Researcher: How does a nanobody grip a surface where charged side chains sit right beside greasy ones? That is the problem on this face of EACC1, the effector-associated constant component from Streptomyces.

The target sequence, possibly a single domain, is: MDIGGAVATAEISVLSEAPVADAESLTGWLTGESELVGRVGRTGLPPGPGELGSVLDTVTVALGTGGTITALIASLRTWLAHPRRSDIRLKVRREGGPTVEIDGKRVKRADVEKMLRLALEEDQEQHQDPGTGE

The starting nanobody is: QVKLQESGGGLVQPGESLTLSCAVSVRISDLNQAGWYRQAPGKQREMVASIFDSGATIYLDSVKGRFTVSRDNTKNTVKLQMNSLKPEDTAIYYCNASKTTPRGTYDYWGQGTQVTVSS

Computed backbone of the complex, before any changes:
């Protein structure tokens, strides 16, 4: 089987009063994680209707292996748990997957990991057996 | 101990609609997330739609705009409205729910209901 080079990329867009600065903070945080070294980058979203050009408010992560995804989820959860930011929201997606918006101030802590897994993981079959709830 | 029971599956023609329903044995407000997965023969199970206690929803890109997930706390049900059905939507659809406790996150699954879209 031929693996066609880089695997999927996660995009984490920062929505805040200072999105470029917060994206820079997130980049530094993720780069400190050993499983993510060399995989973290920056980009901007294309402008929407009524918006001026791109800003560098988006962190990208090359997802490689399942260990990369696990590390990214844990690192994002911990970063969002820090109380020093009052109005940060993250928009998380991977290529071909759903887009998940997480409001760091309002999201229940119990939900964060599940939301991130829905955005970033492709396959959950190994965890559950359908139809055996008894 | 949470039990989920799907209903509403069936055979339809392309372009038609179906509504799936999932009866939940506990208060839906006691669950963090509920939603729908599907599995076609020979394929991996995939998330179709999810709804959280907050009201936030997440959809598989290929169904966005056609499918709507909702919950009814009064009737303790989770519903999936499926419009503009296509043959590629043919699958067994499973109701799923999650509850997070201090000891971990637990996932619950229904038995599945068949949806078949044929020309």
């Amino acid at each position: 089987m031929d693996i066609g080079g880089a695997v999927a990329t996660a995009e984490i867009s920062v929505l805040s009063e200072a999105p470029v600065a917060d994206a820079e903070s997130l980049t530094g945080w993720l780069t400190g994680e050993s499983e993510l070294v060399g995989r973290v980058g920056r980009t901007g979203l294309p402008p929407g209707p009524g918006e001026l050009g791109s800003v560098l408010d988006t962190v990208t992560v090359a997802l490689g292996t399942g260990g990369t995804i696990t590390a990214l989820i844990a690192s994002l959860r911990t970063w969002l748990a820090h109380p020093r930011r009052s109005d940060i929201r993250l928009k998380v997606r991977r290529e071909g997957g759903p887009t998940v918006e997480i409001d760091g101030k309002r999201v229940k802590r119990a939900d964060v990991e599940k939301m991130l897994r829905l955005a970033l993981e492709e396959d959950q079959e190994q965890h559950q057996d359908p139809g055996t709830g008894e | 101990q949470v039990k989920l029971q799907e209903s509403g599956g069936g055979l339809v023609q392309p372009g038609e609609s179906l509504t799936l329903s999932c009866a939940v044995s506990v208060r839906i407000s006691d669950l963090n997330q509920a939603g729908w997965y599907r599995q076609a023969p020979g394929k991996q199970r995939e998330m179709v739609a999810s709804i959280f206690d907050s009201g936030a929803t997440i959809y598989l890109d290929s169904v966005k705009g056609r499918f709507t997930v909702s919950r009814d706390n009064t009737k303790n049900t989770v519903k999936l409205q499926m419009n503009s059905l296509k043959p590629e939507d043919t699958a067994i659809y499973y109701c799923n729910a999650s509850k997070t406790t201090p000891r971990g996150t637990y996932d619950y699954w229904g038995q599945g209901t068949q949806v078949t879209v044929s020309s």

Modeller: The site centres on a target helix carrying Ala110, Asp111, Lys114, Met115 and Leu118, with Pro98, Val100 and Lys108 nearby. Nonpolar groups favor burial, while charges need water or a partner. Numbering runs sequentially along each chain, without an antibody scheme. Every structure and every effect on binding here comes from computation, not measurement.

Researcher: What does Asp107Ser do, in the binder's CDR3?

Modeller: It ranks lower than the start. Asp107 forms a salt bridge with target Lys114, and the variant has no reliable pose. Serine is shorter and uncharged, so the acidic side chain seems useful, whether for that pairing or for shaping the loop.

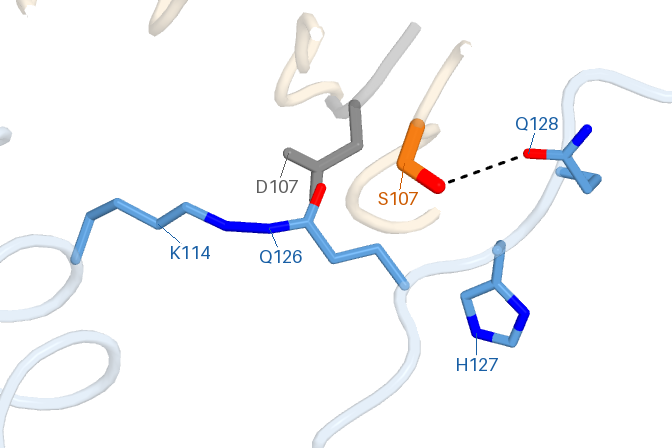
Asp107Ser near target Lys114 and Gln126, with the old side chain gray, the new one orange and target residues blue. In every panel, a dashed line is a polar contact in that particular model; the text follows the consensus of the predictions, so the two can differ.

Researcher: And Ala56Pro in CDR2 with Thr100Trp in CDR3?

Modeller: The pair is predicted to weaken binding. Ala56 only grazes target Met115, while Thr100 rests on target Ala110 and hydrogen-bonds to its backbone. Proline restricts a loop and tryptophan adds bulk, but with no dependable placement, neither can be singled out.

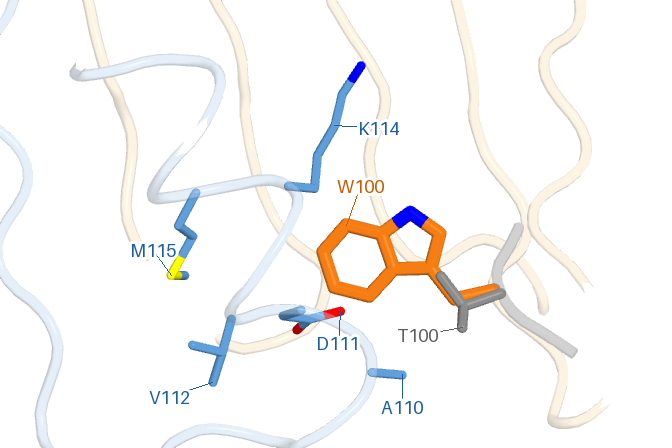
Thr100Trp laid onto the earlier pose, near target Ala110, Asp111 and Lys114.

Researcher: How about Phe52Val in CDR2?

Modeller: That ranks worse. Phe52 lies across target Asp111, Lys114, Met115 and Leu118, in the middle of the helix face. The variant's position is uncertain, but valine is probably too small to cover what the ring covers.

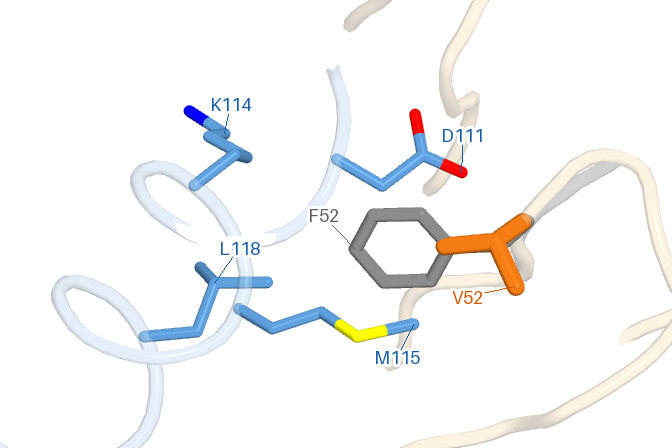
Phe52Val laid onto the earlier pose, facing target Asp111, Lys114, Met115 and Leu118.

Researcher: What about Ser98Asp with Thr100Trp, both in CDR3?

Modeller: This variant ranks below the start. Ser98 just brushes target Lys114, so an aspartate could offer a complementary charge, while tryptophan replaces the threonine on target Ala110. No convincing complex emerges to show what either does.

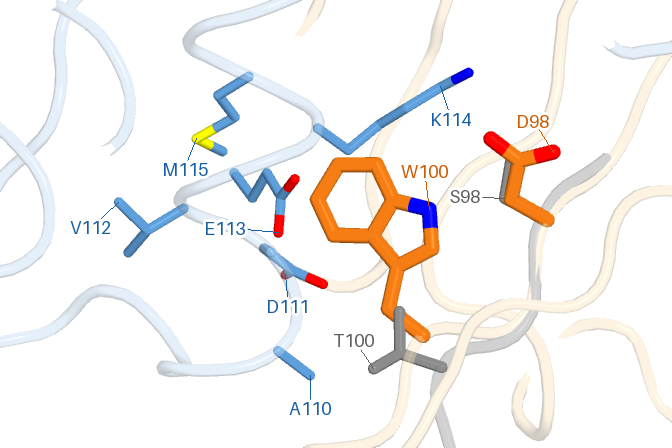
Ser98Asp and Thr100Trp laid onto the earlier pose, near target Ala110 and Lys114.

Researcher: How does Ile58Trp fare, in CDR2?

Modeller: Predicted binding weakens. Ile58 nestles among target Pro98, Val100 and Leu118. The variant cannot be placed with confidence, though a broad, rigid indole may fit this nonpolar patch less well than a compact branched chain.

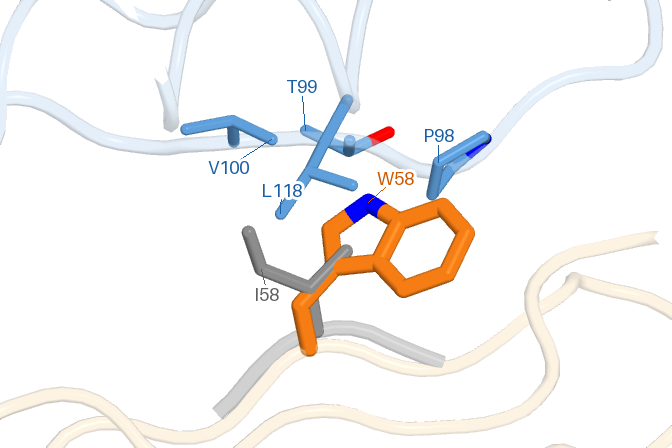
Ile58Trp laid onto the earlier pose, beside target Pro98, Val100 and Leu118.

Researcher: What happens with Asp53Tyr and Tyr59Phe in CDR2, plus Asp107Thr?

Modeller: They rank lower, so the start remains the working design. Asp53 pairs with target Lys108 and Asp107 with target Lys114, while Tyr59 hardly reaches target Pro98. Removing both acids could be costly, but the pose is unresolved and the replacements cannot be separated.

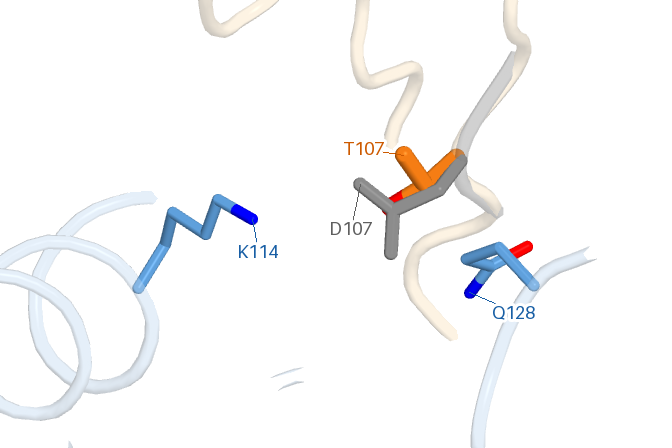
Asp107Thr laid onto the earlier pose, near target Lys114 and Gln128.

Researcher: And Gln33Tyr in CDR1, with Ala56Pro and Ser98Asp?

Modeller: This combination ranks higher and becomes the working design. Gln33 lies against target Lys114; Tyr33 reaches Leu118 as well, and a ring suits both the lysine's hydrocarbon stem and the leucine. Pro56 now presses on target Met115, and Asp98 forms a salt bridge with Lys114.

The pose shifts, giving binder Ser54 a hydrogen bond to target Asp111, while Thr100 leaves target Ala110 and Asp107 loses its salt bridge. Broader nonpolar coverage may explain the gain, but no single replacement can claim it.

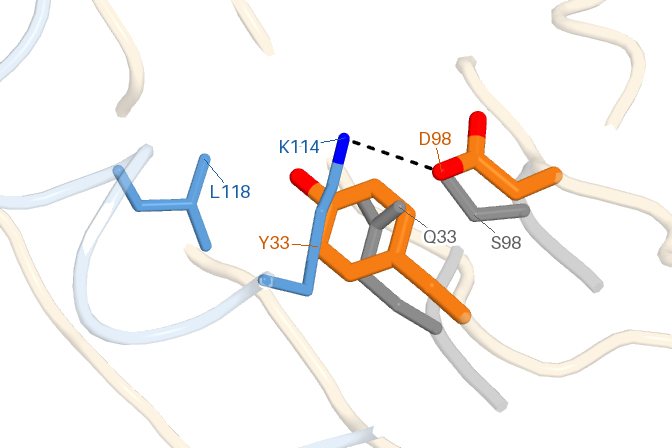
Gln33Tyr and Ser98Asp beside target Lys114 and Leu118.

Researcher: What does Tyr33Gly do to that design?

Modeller: It ranks far lower, with no trustworthy pose. Glycine removes the ring covering target Lys114 and Leu118 and loosens the backbone. Since it is the only change, the side chain at 33 appears important.

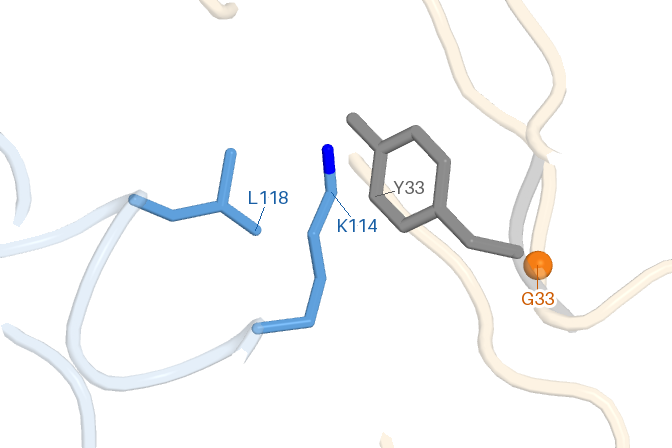
Tyr33Gly laid onto the earlier pose, facing target Lys114 and Leu118.

Researcher: How about Asn96Ser and Asp98Ala in CDR3?

Modeller: Together they are predicted to strengthen binding, and both are carried forward. Position 96 has no lasting target contact either way. Ala98 trades the salt bridge for simple packing on target Lys114.

As the binder resettles, its Asn32 hydrogen-bonds to target Asp111 and the backbone of Ala110, and Thr100 regains its bond to that backbone. Binder Asp53 parts from target Lys108. An exposed salt bridge may be worth less than a better overall fit, since charges pay to shed water.

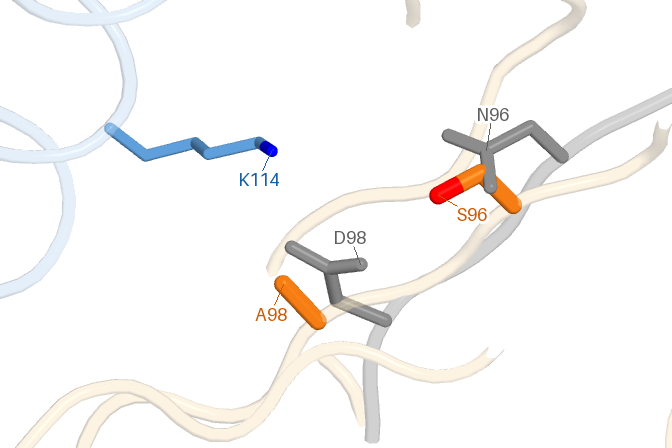
Asn96Ser and Asp98Ala near target Lys114.

Researcher: What about Tyr33Leu, with Thr105Arg and Asp107Ser in CDR3?

Modeller: The variant ranks worse than the working design. Leu33 keeps target Leu118 but loses Lys114. Thr105 hydrogen-bonds to target Glu113, whereas Arg105 lies on Leu118, pairs with Asp123 and bonds to the backbone at Arg117, Glu121 and Gln124. Asp107, by now bridging to target Lys114 and Arg117, becomes a serine that hydrogen-bonds to Asp123.

The pose moves, and new contacts include salt bridges from binder Asp53 to target Lys114 and binder Lys64 to target Glu101. However, binder Asn32 loses its hydrogen bonds and Phe52 lifts off target Asp111. The added polar contacts apparently do not repay the lost grip on the helix.

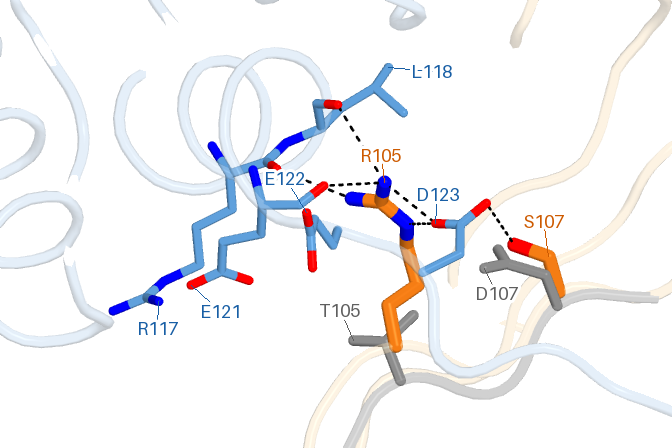
Thr105Arg and Asp107Ser near target Arg117, Leu118 and Asp123, with the old binder laid onto the new pose.

Researcher: And Ser50Met in CDR2 with Asp107Trp?

Modeller: Predicted binding weakens sharply, and no stable placement is found. Ser50 sits at the fringe of target Leu118, where methionine might crowd the interface. Tryptophan cannot reproduce Asp107's salt bridges to target Lys114 and Arg117. Either could be responsible.

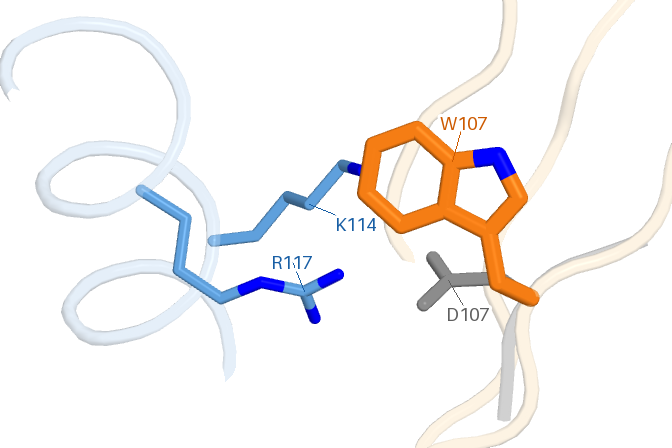
Asp107Trp laid onto the earlier pose, near target Lys114 and Arg117.

Researcher: What does Thr100Trp do alone?

Modeller: It ranks higher and joins the working design. Trp100 keeps the hydrogen bond to the backbone of target Ala110 and extends the packing from Ala110 to Asp111 and Lys114. The pose adjusts: framework Asp61 gains a hydrogen bond to target Thr99, while binder Asn32 loses its bonds and Ala98 leaves Lys114.

The indole probably helps by covering more of the helix. It also appears in the earlier pairs that rank lower, so its value seems to depend on the surrounding residues.

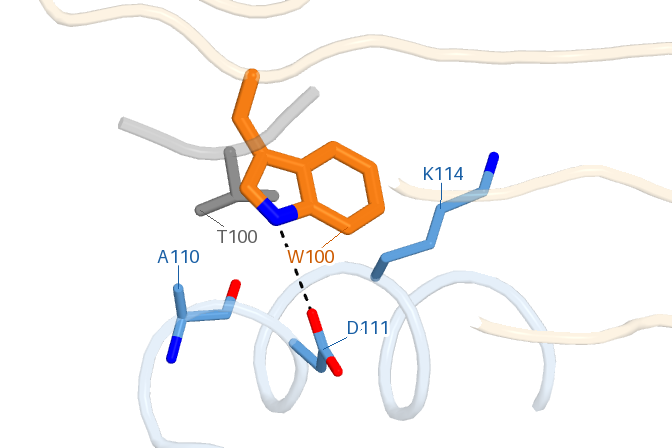
Thr100Trp against target Ala110, Asp111 and Lys114.

Researcher: How do Ser96Asn and Lys99Arg fare, in CDR3?

Modeller: The ranking is essentially unchanged, and neither is kept. Neither position holds a steady target contact before or after, although binder Ile58 picks up target Pro98. This hints that Ser96 contributes little to the earlier gain, without isolating it.

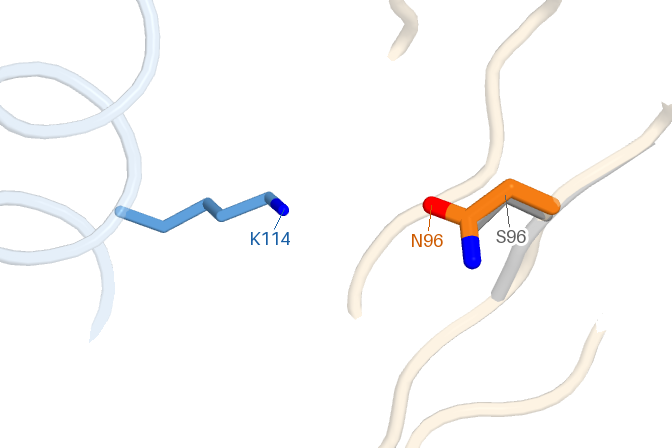
Ser96Asn with target Lys114 nearby.

Researcher: What about Ser54Lys in CDR2?

Modeller: That ranks far worse. Ser54 tucks against target Lys108 and hydrogen-bonds to Asp111. A lysine could in principle pair with that aspartate, but no credible pose results. It may be too long for the spot, or repelled by Lys108.

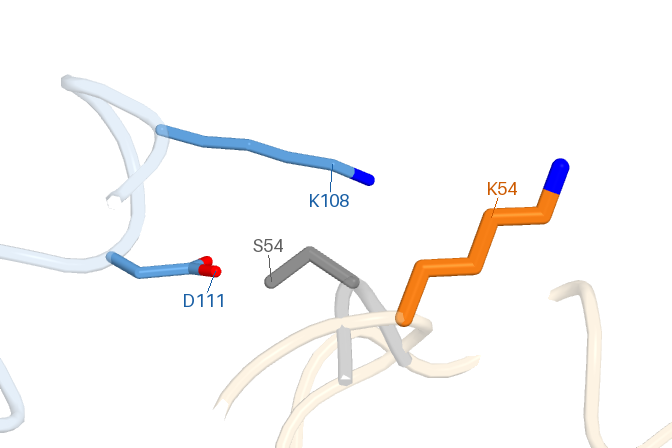
Ser54Lys near target Lys108 and Asp111.

Researcher: And Tyr33Leu with Phe52Val?

Modeller: This pair is predicted to weaken binding greatly, leaving the complex undefined. Both rings lie on target Lys114 and Leu118, with Phe52 also covering Asp111 and Met115. Smaller aliphatic chains probably leave that surface poorly covered, consistent with Phe52Val alone.

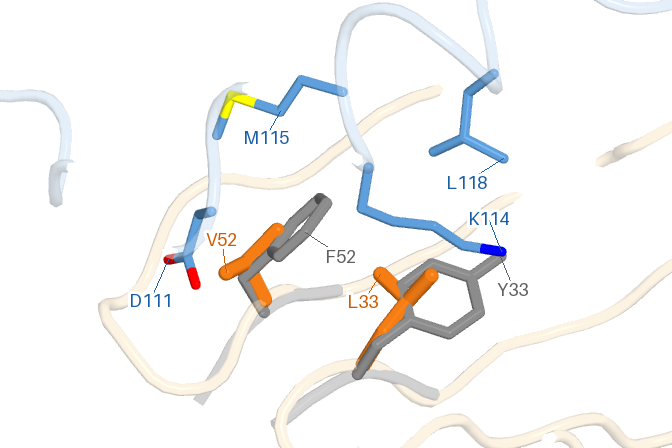
Tyr33Leu and Phe52Val laid onto the earlier pose, facing target Asp111, Lys114, Met115 and Leu118.

Researcher: What happens with Tyr33Leu, Ser50Ala and Pro56Ala?

Modeller: They rank much lower. Tyr33's ring on target Lys114 and Leu118 goes, as does Pro56's ring on Met115, while Ser50 has only a marginal contact with Leu118 to lose. Thinner packing is a plausible cause, but without a usable pose it cannot be divided among them.

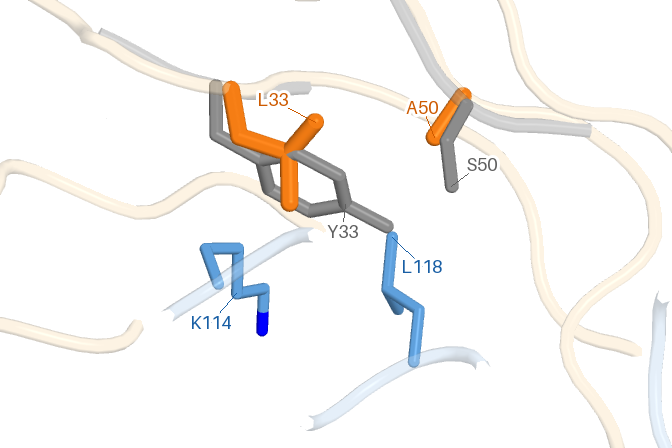
Tyr33Leu and Ser50Ala laid onto the earlier pose, near target Lys114 and Leu118.

Researcher: How about Tyr33Arg and Asp53Ser, with Gly104Arg in CDR3?

Modeller: The variant falls far down the ranking, and its placement is unreliable. Binder Asp53 and Gly104 have no persistent target contacts here. Arginine at 33 swaps the ring for a positive charge beside target Lys114, and all these replacements make the binder more positive. Either effect could hurt, as could lost flexibility at 104.

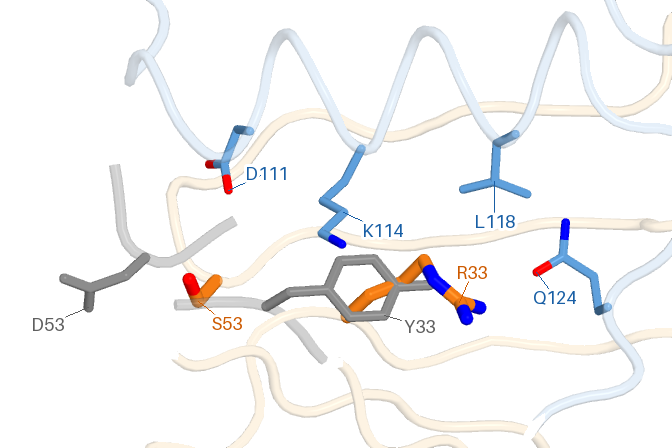
Tyr33Arg and Asp53Ser near target Asp111, Lys114 and Leu118.

Researcher: What does Asp107Ser do in the current working design?

Modeller: It ranks far lower, with no well-defined complex. Asp107 now scarcely touches target Lys114, so direct contacts do not explain a drop this large. The aspartate may support the shape of CDR3 or provide longer-range attraction to the target's basic residues.

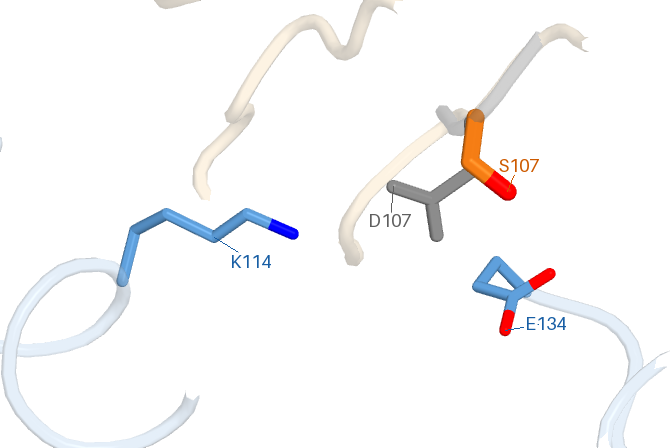
Asp107Ser laid onto the earlier pose, near target Lys114 and Glu134.

Researcher: Which design ranks best overall?

Modeller: The one carrying Gln33Tyr, Ala56Pro, Asn96Ser, Ser98Ala and Thr100Trp. It ranks far above the start, although its predicted interface is only moderately confident and real binding is unknown.

Its sequence is: QVKLQESGGGLVQPGESLTLSCAVSVRISDLNYAGWYRQAPGKQREMVASIFDSGPTIYLDSVKGRFTVSRDNTKNTVKLQMNSLKPEDTAIYYCSAAKWTPRGTYDYWGQGTQVTVSS

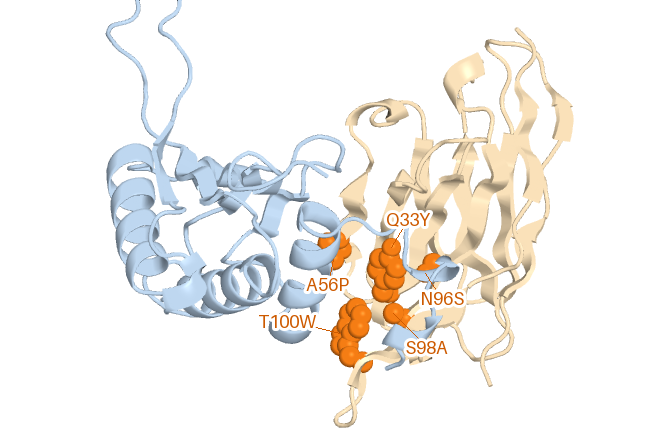
The final complex, with the target pale blue, the binder pale orange and side chains that differ from the start shown as orange spheres.

Researcher: So what does this target want from a binder?

Modeller: The predictions favor aromatic rings laid over the target helix from Ala110 to Leu118. Binder Tyr33, Phe52 and Trp100 all meet target Lys114, treating it as a packing surface, with tryptophan's benefit seen only after the other changes. Around them, the model favors compact nonpolar side chains, Pro56 on target Met115 and Ile58 on target Val100, and a small polar Ser54 bonded to target Asp111. Aspartate is preferred at binder 107, for reasons the contacts leave open.

The framework supplies the rim: Met47 on target Pro98, Asp61 at Thr99, Tyr37 on Asp123 and Gln44 at Gln124. Apart from Asp61's arrival with Trp100, these contacts are observations about the model, and none of those residues is varied.

The predictions argue against shrinking the rings at 33 and 52, putting tryptophan at 58 or lysine at 54, removing the acid at 107, and trading coverage of the helix for extra salt bridges.